Designing an antibody against an FAD synthase middle domain protein

The target is an FAD synthase middle domain-containing protein from Gammaproteobacteria, and the sequence used here may be just one domain of it. The site combines a stretch of beta strand rich in aromatic residues, a neighboring helix and a segment near the N-terminus.

Target: MAGIPLVMQAMLSTNEFRGGAIVHSRSVTAHLGESEIADDLTSIQETYSQIDIGSYPFYRNDIYGTSLVLRSADESALDAALEELCAVITQRGQTPLDIERD

Starting antibody Fv: VH: QVQLVQSGAEVKKPGSSVKVSCKASGGTFRKYVYSWVRQAPGQGLEWMGGIVLIIDKINYAQKFQGRVTITADESTSTAYMELSSLRSEDTAVYYCARDDNDDDDVINLGFEGFAIWGQGTTVTVSS VL: QSALTQPASVSASPGQSITISCTGTSSDVRFYNGVSWYQQHPGKAPKLLIFDVSNRPSGVSHRFSGSKSGNTASLTISGLQAEDEADYYCASRGKLLLYVFGTGTKVTVL

Modelled complex:
């Protein structure tokens, strides 16, 4: 499956240089609508308050999906949040796709 | 040139409805997300709702839920916003706006901001 | 959802820099997508200056820059010019493709 949409990939590279601190990223794509996972995303954001979560709904080749990007200087928290997010996707009957780490 | 051209000014009585049109030129009409934003005299911008044509999704701000109806006609490349049960506080300039996503393979459904704006439609509600 | 909070006005002399803040809740500014910024001159439609916190559309001056920290986004205008006198609005995209605008900031060039 193709990776993160080109528009979102450009936005990811923009954030790598903010404030002099290195901001790391993790991403995953799911064939789930944003509304299907919105409450889970809010819960993850509350659990990992040092992480910013971007949600990028897209339509490609008749598939509606969402690419999700986690950003933080805290790589340990990013990895934990990514694992939790992948579990959410799996629990909803979909496969976490195009998992990427900077 | 990409343009959003809106219908002309309207004067309405309280309790009636108004329907504003927004005709798009340039690009493929269903590729974009169209939003409606209003601005009362001397006030700020207020997002009312939007339509995501490619997935047939319409979203409304909570404040307008039940009074606003957003539709589109793909054959004329025109989006519409209808506001019912008008009150004097609905007097405002109503704008349509859309994104400017030019990626040929992927349609971004809600990101990149409101890049293209219509000229605005003044709606005056007076008795 | 409540409007994002901006200062009502900011003023500075030509050549100076100003920063406009835009503060929301974690679900408004921090969560989901970044913030966009708009310039509006009297009687005209808004113009997009910044999207996704810090990206400038083609044709927007490099004097405009954006950033975000926690629940606050910021627009910085460097090298202030007379034509920058306008109203400025932030906006954010929340979940479910719902948008909210900030309260607006009038910039006065002294």
């Amino acid at each position: 499956m193709a990776g993160i949409p080109l528009v979102m990939q450009a936005m990811l590279s923009t954030n790598e240089f903010r404030g002099g601190a290195i901001v790391h990223s993790r991403s995953v794509t799911a064939h789930l609508g944003e509304s299907e996972i919105a409450d889970d995303l809010t819960s993850i954001q509350e659990t990992y308050s040092q992480i910013d979560i971007g949600s990028y709904p897209f339509y490609r080749n008749d598939i509606y999906g969402t690419s999700l990007v986690l950003r933080s200087a805290d790589e340990s928290a990013l990895d934990a949040a990514l694992e939790e997010l992948c579990a959410v996707i799996t629990q909803r009957g979909q496969t976490p796709l195009d998992i990427e780490r900077d | 040139q990409v343009q959003l051209v809106q219908s002309g000014a309207e004067v309405k009585k309280p309790g009636s409805s108004v329907k504003v049109s927004c005709k798009a030129s340039g690009g493929t009409f269903r590729k974009y997300v169209y939003s409606w934003v209003r601005q009362a005299p001397g006030q700020g911008l207020e997002w009312m709702g939007g339509i995501v044509l490619i997935i047939d999704k319409i979203n409304y701000a909570q404040k307008f839920q039940g009074r606003v109806t957003i539709t589109a006609d793909e054959s004329t490349s025109t989006a519409y916003m209808e506001l019912s049960s008008l009150r004097s506080e609905d007097t405002a300039v109503y704008y349509c706006a859309r994104d400017d996503n030019d990626d040929d393979d992927v349609i971004n459904l809600g990101f990149e901001g409101f890049a293209i704006w219509g000229q605005g439609t003044t709606v005056t509600v007076s008795s | 959802q409540s409007a994002l909070t901006q200062p009502a006005s900011v003023s500075a002399s030509p050549g100076q820099s100003i920063t406009i803040s835009c503060t929301g809740t974690s679900s408004d500014v921090r969560f989901y997508n970044g913030v966009s910024w708009y310039q509006q001159h009297p009687g005209k439609a808004p113009k997009l200056l910044i999207f996704d916190v810090s990206n400038r559309p083609s044709g927007v001056s490099h004097r405009f820059s954006g950033s975000k920290s926690g629940n606050t986004a910021s627009l910085t205008i460097s090298g202030l010019q007379a034509e920058d006198e306008a109203d400025y609005y932030c906006a954010s995209r929340g979940k479910l493709l719902l948008y909210v605008f900030g309260t607006g900031t009038k910039v006065t060039v002294l």

Residues are numbered sequentially along each chain. All structures and effects on binding here are computational predictions, not measurements.

At the start, the heavy chain's CDR-H3 loop runs along target P57 to Y59, while the light chain covers the earlier part of that strand and the helix from target E34 to Q45. Each candidate is made from the best design so far, called the parent, and compared with it.

The first candidate combines heavy D105N and I107F. D105 only grazes target Y59 and R60, while I107 lies against Y59 and shares a backbone hydrogen bond with it. The pair is predicted to bind more weakly, and no reliable pose emerges. A bulkier ring might disturb the backbone pairing, but neither mutation is tested alone.

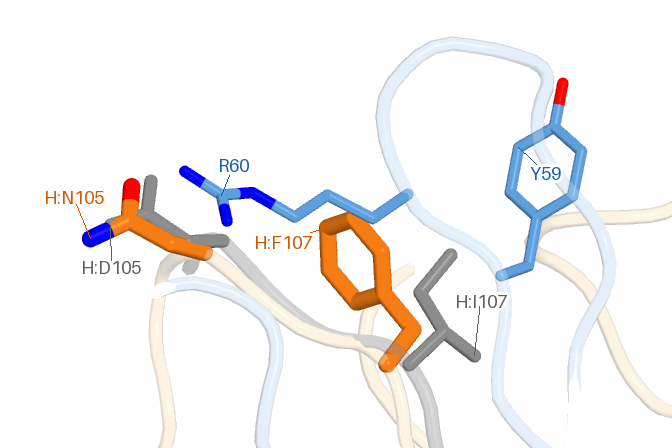
Heavy I107F and D105N near target Y59 and R60, with old side chains in gray, new ones in orange and target residues in blue. The close-ups each come from a single predicted structure, whose polar contacts are dashed; the description keeps to bonds found in a majority of the models.

Heavy D103E lengthens an acidic side chain that just reaches target L6. Predicted binding is about the same, so the parent stays. The glutamate does rest against L6, but that contact seems to be worth little.

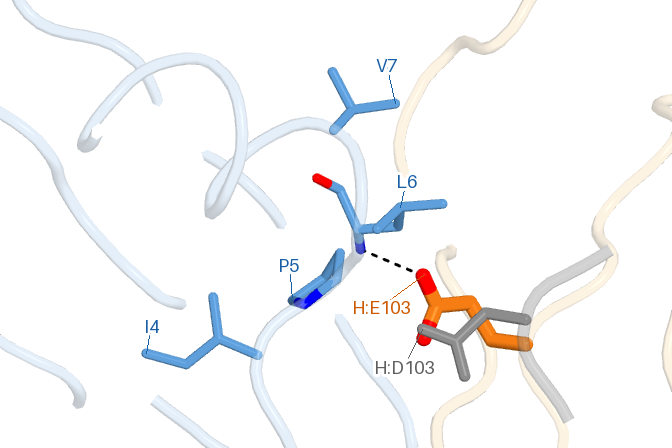
Heavy D103E beside target I4, P5, L6 and V7.

Heavy L109P changes a leucine that sits against target P57, F58 and Y64 and forms a backbone hydrogen bond with P57. The expected effect is roughly neutral, and the mutation is not kept. Proline has no backbone NH to donate and retains only the packing on P57. Heavy N108 now bonds to the P57 backbone, which may compensate.

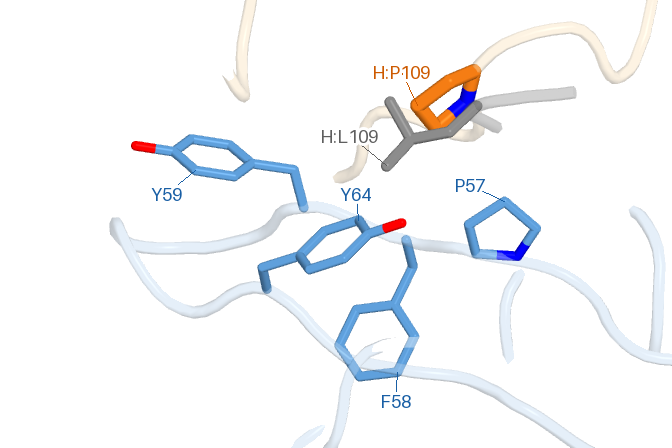
Heavy L109P with target P57, F58, Y59 and Y64.

Heavy D105W and I107V revisit the aspartate near target R60 and the isoleucine paired with target Y59. Together they are expected to hurt, and the complex cannot be placed with confidence. Valine may cover Y59 less well, or tryptophan may crowd the loop.

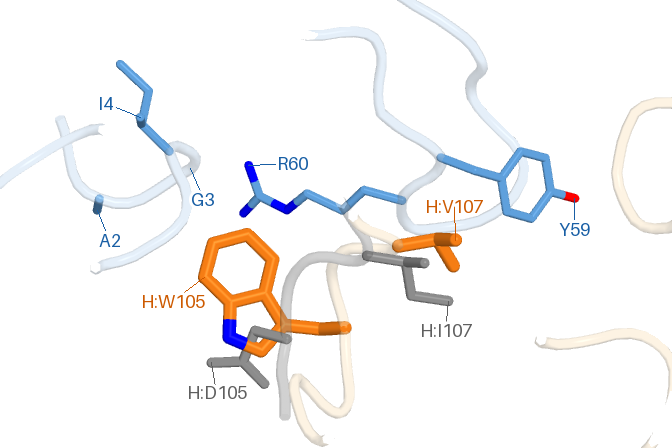
Heavy D105W and I107V near target G3, I4, Y59 and R60.

Heavy D103T and D105Y replace two aspartates on the fringe of the interface, one by target L6 and the other by target Y59 and R60. This candidate is predicted to bind far worse, with no dependable pose. Such faint original contacts don't explain the loss, though the loop's own shape might be affected.

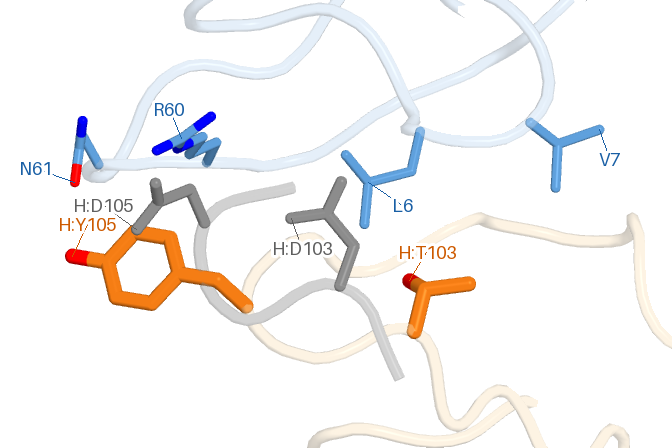
Heavy D103T and D105Y near target L6, V7, R60 and N61.

Heavy N101L alters a CDR-H3 residue with no stable contact to the target. The prediction hardly moves, and the parent stands. Leucine does not engage the target either, and the small shifts elsewhere, such as light F51 reaching target V7 and heavy I55 leaving target Y64, apparently balance out.

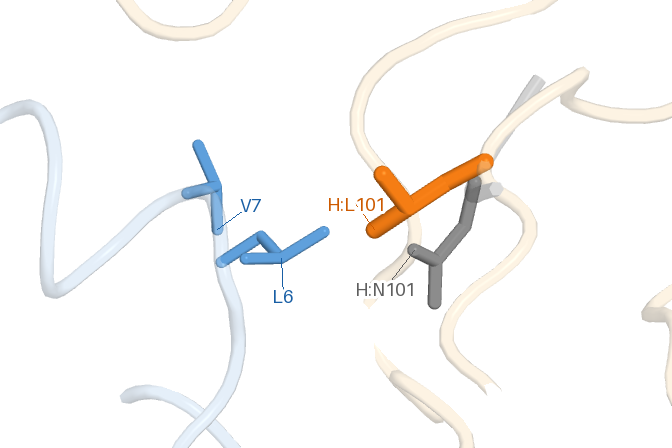
Heavy N101L with target L6 and V7.

In CDR-L3, light L96N swaps a leucine that leans on target S35 and hydrogen bonds through its backbone to target E34. Binding is predicted to be essentially unchanged, so the leucine remains. Asparagine only brushes S35, while light N33 gains a hydrogen bond to target Y56. The leucine's contacts appear to be replaceable.

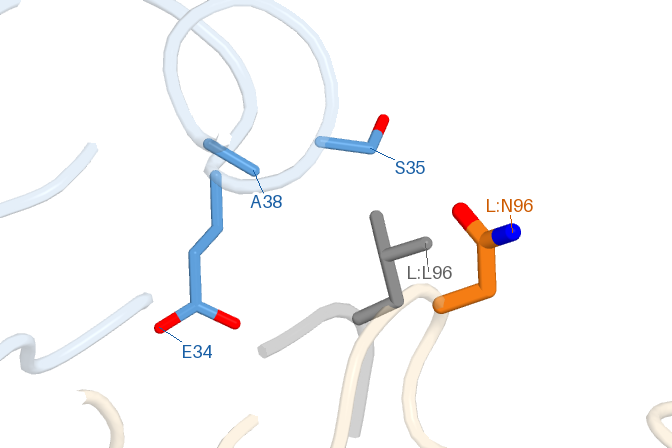
Light L96N beside target E34, S35 and A38.

Heavy L109N puts a polar amide in place of the leucine lying on target P57, F58 and Y64. It is predicted to bind much more weakly and yields no trustworthy pose. Since proline is tolerated here, the likely requirement is a nonpolar side chain against this ring-lined surface, where an amide would give up water for little return.

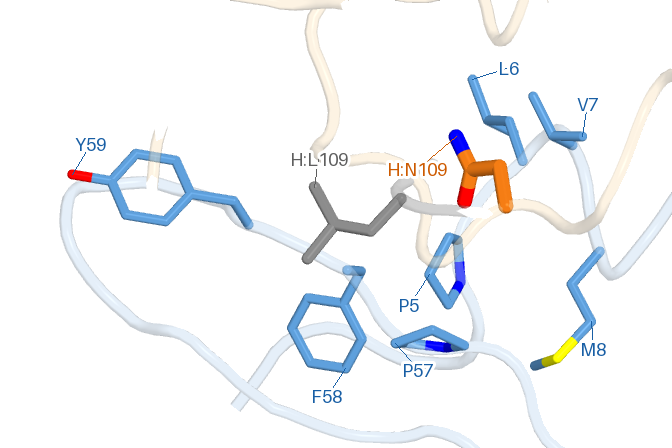
Heavy L109N laid onto the parent's pose, near target P57, F58 and Y59.

Light L97K adds a charge at a leucine that makes only glancing contact with target E34 and P57. The mutation is expected to hurt badly, and the docking becomes uncertain. Despite the nearby acid, lysine seems unwelcome, perhaps because the leucine supports the antibody's own loops. The target contacts alone don't account for it.

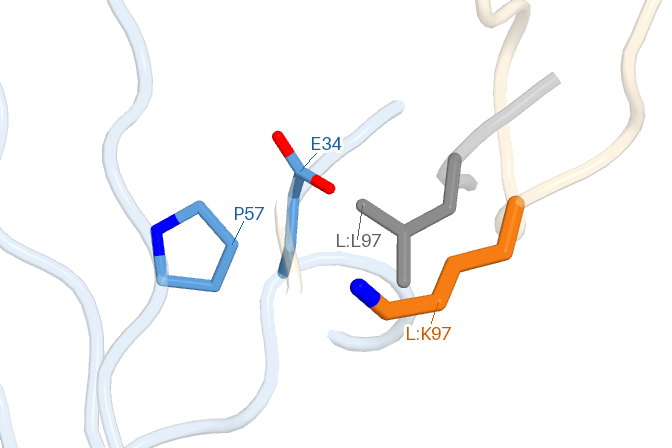
Light L97K near target E34 and P57.

The next candidate pairs heavy D105Q, at the edge by target Y59 and R60, with light F31I, whose phenylalanine rests on target L41, T42, Q45 and I53. It is predicted to bind more tightly and becomes the parent. Q105 remains peripheral. I31 keeps L41, Q45 and I53 and adds a backbone hydrogen bond to target S55, while light R30 reaches target Q45 and light N33 bonds to target Y56. A smaller side chain may let CDR-L1 settle closer to the strand, although the credit belongs to the pair.

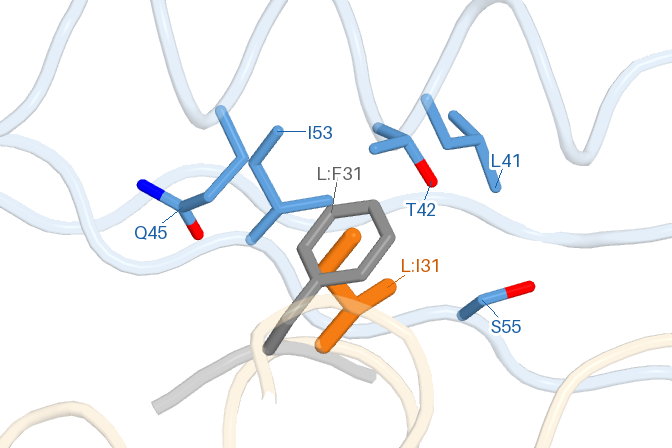
Light F31I among target L41, T42, Q45, I53 and S55.

Heavy N108E replaces an asparagine that lies against target P5. This mutation is expected to help, and it joins the previous two in a new parent. Glutamate keeps P5, extends over target L6 and hydrogen bonds to the L6 backbone. Its extra reach probably lets the carboxylate accept a bond from an exposed NH. Elsewhere, heavy F111 meets L6, and light R30 and Y32 both form backbone bonds with target I53.

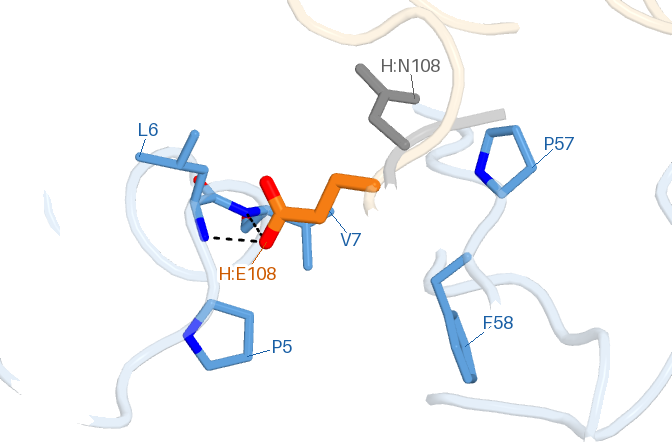
Heavy N108E with target P5, L6, V7, P57 and F58.

Light R30E reverses the charge of an arginine that forms a salt bridge with target D52, lies on target Q45 and bonds to the backbones of target S49 and I53. Predicted binding is far weaker. Glutamate merely skims Q45 and I53, and light Y32 also loses its bond to I53. An acid facing D52 probably repels it and loosens the whole loop.

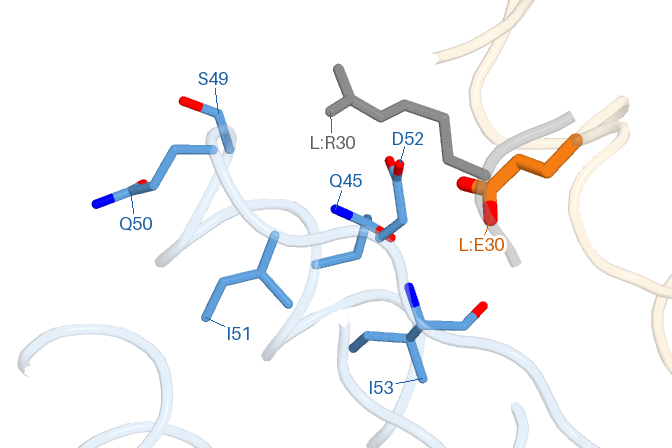
Light R30E near target Q45, S49, D52 and I53.

Light R93Y exchanges another arginine, this one salt-bridged to target E34, hydrogen bonded to the backbone of target S55 and resting on target P57. The candidate is predicted to bind much worse, with no convincing pose. Tyrosine lacks the charge and flexibility that presumably let arginine hold helix and strand at once.

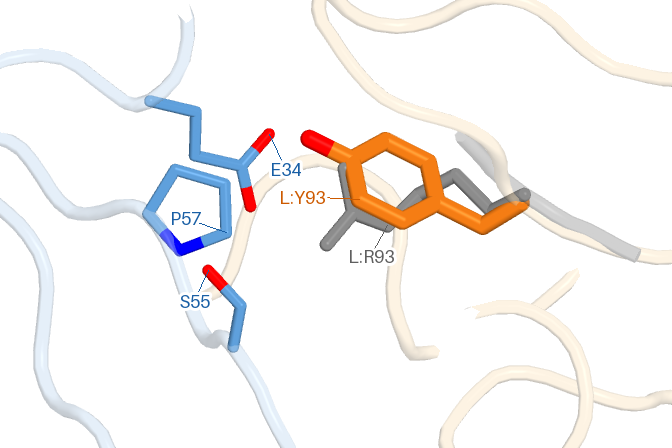
Light R93Y laid onto the parent's pose, with target E34, S55 and P57.

Heavy L109R and F111L change the leucine on target P57, F58 and Y64 and the phenylalanine on target L6. They are expected to hurt severely, and the binding mode is left unresolved. A charge at 109 would suit that nonpolar patch poorly, in line with the asparagine result, but the smaller side chain at 111 could also contribute.

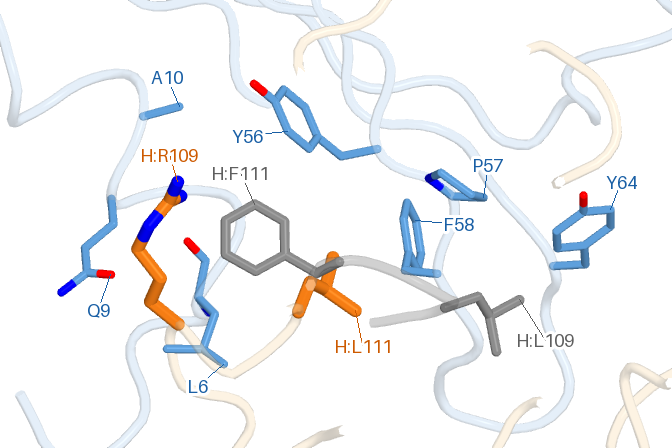
Heavy L109R and F111L laid onto the parent's pose, near target L6, Y56, P57, F58 and Y64.

Light S26N modestly enlarges a serine that scarcely contacts target Q45. It is predicted to bind far more weakly. Asparagine only grazes target Q45 and E46, but light R30 loses its backbone bond to target I53, light K68 its packing on target D52, and heavy F111 its contact with target L6. CDR-L1 may have shifted, though nothing at position 26 itself explains so large a drop.

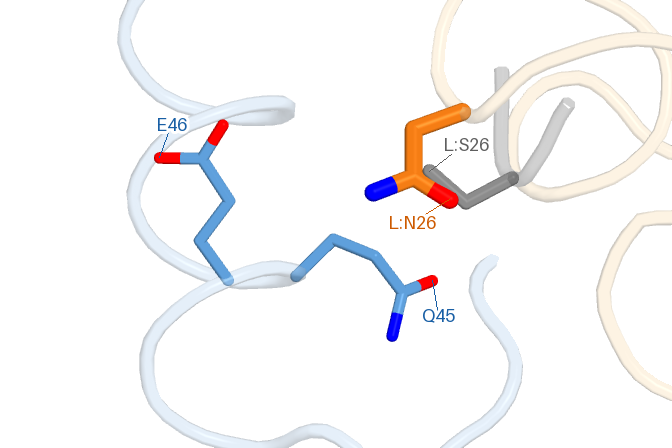
Light S26N beside target Q45 and E46.

Heavy V106M and light R30F replace a valine lying on target R60 and the arginine that grips target D52, S49, Q45 and I53. The combination is predicted to bind far worse. Methionine spreads across target G3, I4, P5, F58 and R60, but phenylalanine keeps only a faint touch on I53. Given R30E, losing the arginine is the likelier cause, and methionine's own effect remains unknown.

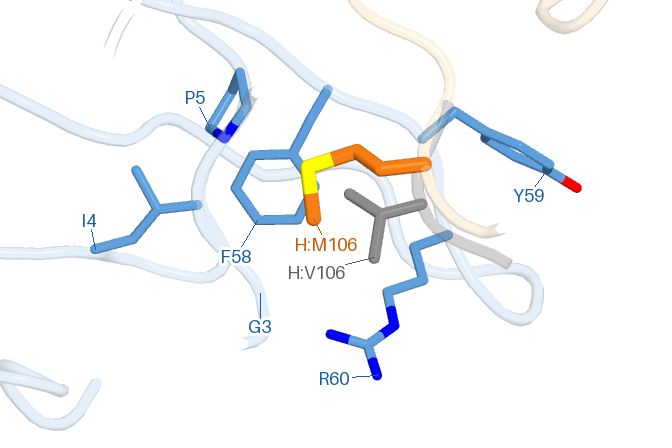
Heavy V106M with target G3, I4, P5, F58 and R60.

Heavy L109I and light L96R alter two leucines, the first on target P57, F58 and Y64 and the second by target E34 and S35. Much weaker binding is predicted. Isoleucine preserves the leucine's contacts, and arginine adds packing on target A38 and a salt bridge to target D39. However, the L96 backbone bond to E34 is gone, as are the bonds from light R30 and Y32 to target I53. The new salt bridge may come at the cost of CDR-L1 alignment, but the two mutations cannot be separated.

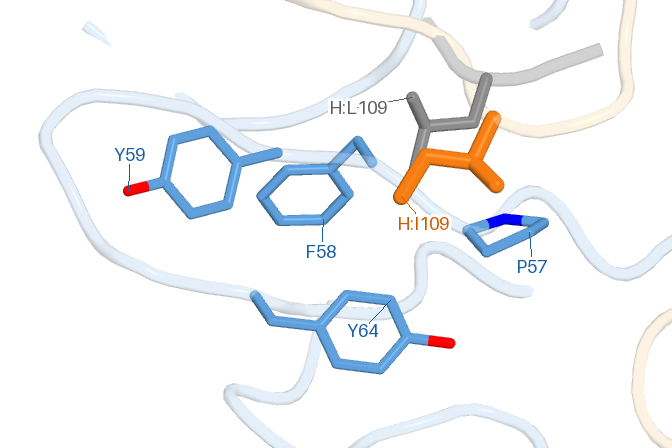
Heavy L109I against target P57, F58, Y59 and Y64.

Light I31W puts a large ring system where isoleucine now nestles against target L41, T42 and Q45. This is expected to hurt considerably. Tryptophan holds only T42, and light Y32 loses its packing on target E34 and its backbone bond to target S55. The groove between helix and strand can take isoleucine or phenylalanine, but tryptophan is probably too big.

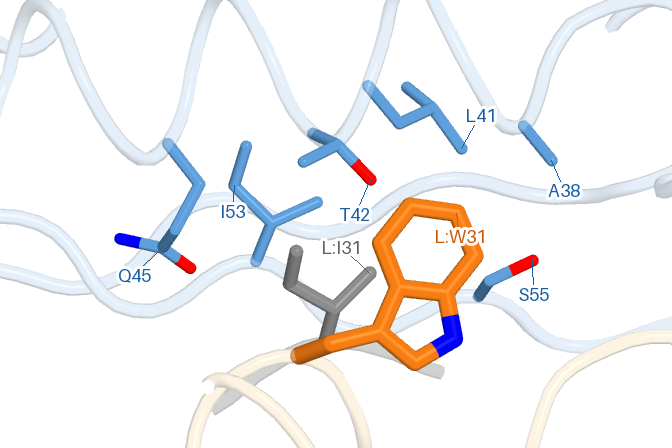
Light I31W near target L41, T42, Q45, I53 and S55.

The best design overall carries heavy D105Q, heavy N108E and light F31I. It is predicted to bind far better than the starting antibody, with a confidently modelled interface.

Final design: VH: QVQLVQSGAEVKKPGSSVKVSCKASGGTFRKYVYSWVRQAPGQGLEWMGGIVLIIDKINYAQKFQGRVTITADESTSTAYMELSSLRSEDTAVYYCARDDNDDDQVIELGFEGFAIWGQGTTVTVSS VL: QSALTQPASVSASPGQSITISCTGTSSDVRIYNGVSWYQQHPGKAPKLLIFDVSNRPSGVSHRFSGSKSGNTASLTISGLQAEDEADYYCASRGKLLLYVFGTGTKVTVL

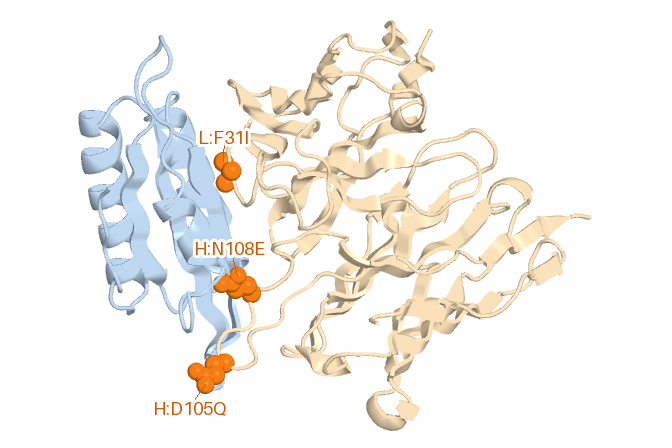
The final complex, with the target in pale blue, the antibody in pale orange and the side chains that differ from the start as orange spheres.

The predictions favor a binder that follows the target's strand with backbone hydrogen bonds: light R30 and Y32 at target I53 and S55, and heavy L109 and I107 at target P57 and Y59. The surface around target P57, F58, Y59 and Y64 suits nonpolar side chains, supplied by heavy I54, I55, I107 and L109. Glutamate is favored at heavy 108, where it reaches the backbone of target L6. On the light chain, the preferred residues are arginines at 30 and 93, facing target D52 and E34, and a moderately sized hydrophobic residue at 31 against the helix.

The predictions argue against giving up either arginine, placing a polar side chain at heavy 109, or putting tryptophan at light 31. Marginal positions also need care, since light S26N and L97K are both expected to hurt badly. An added contact or salt bridge is no guarantee of better predicted binding, especially when the backbone pairing with target I53 is lost along the way.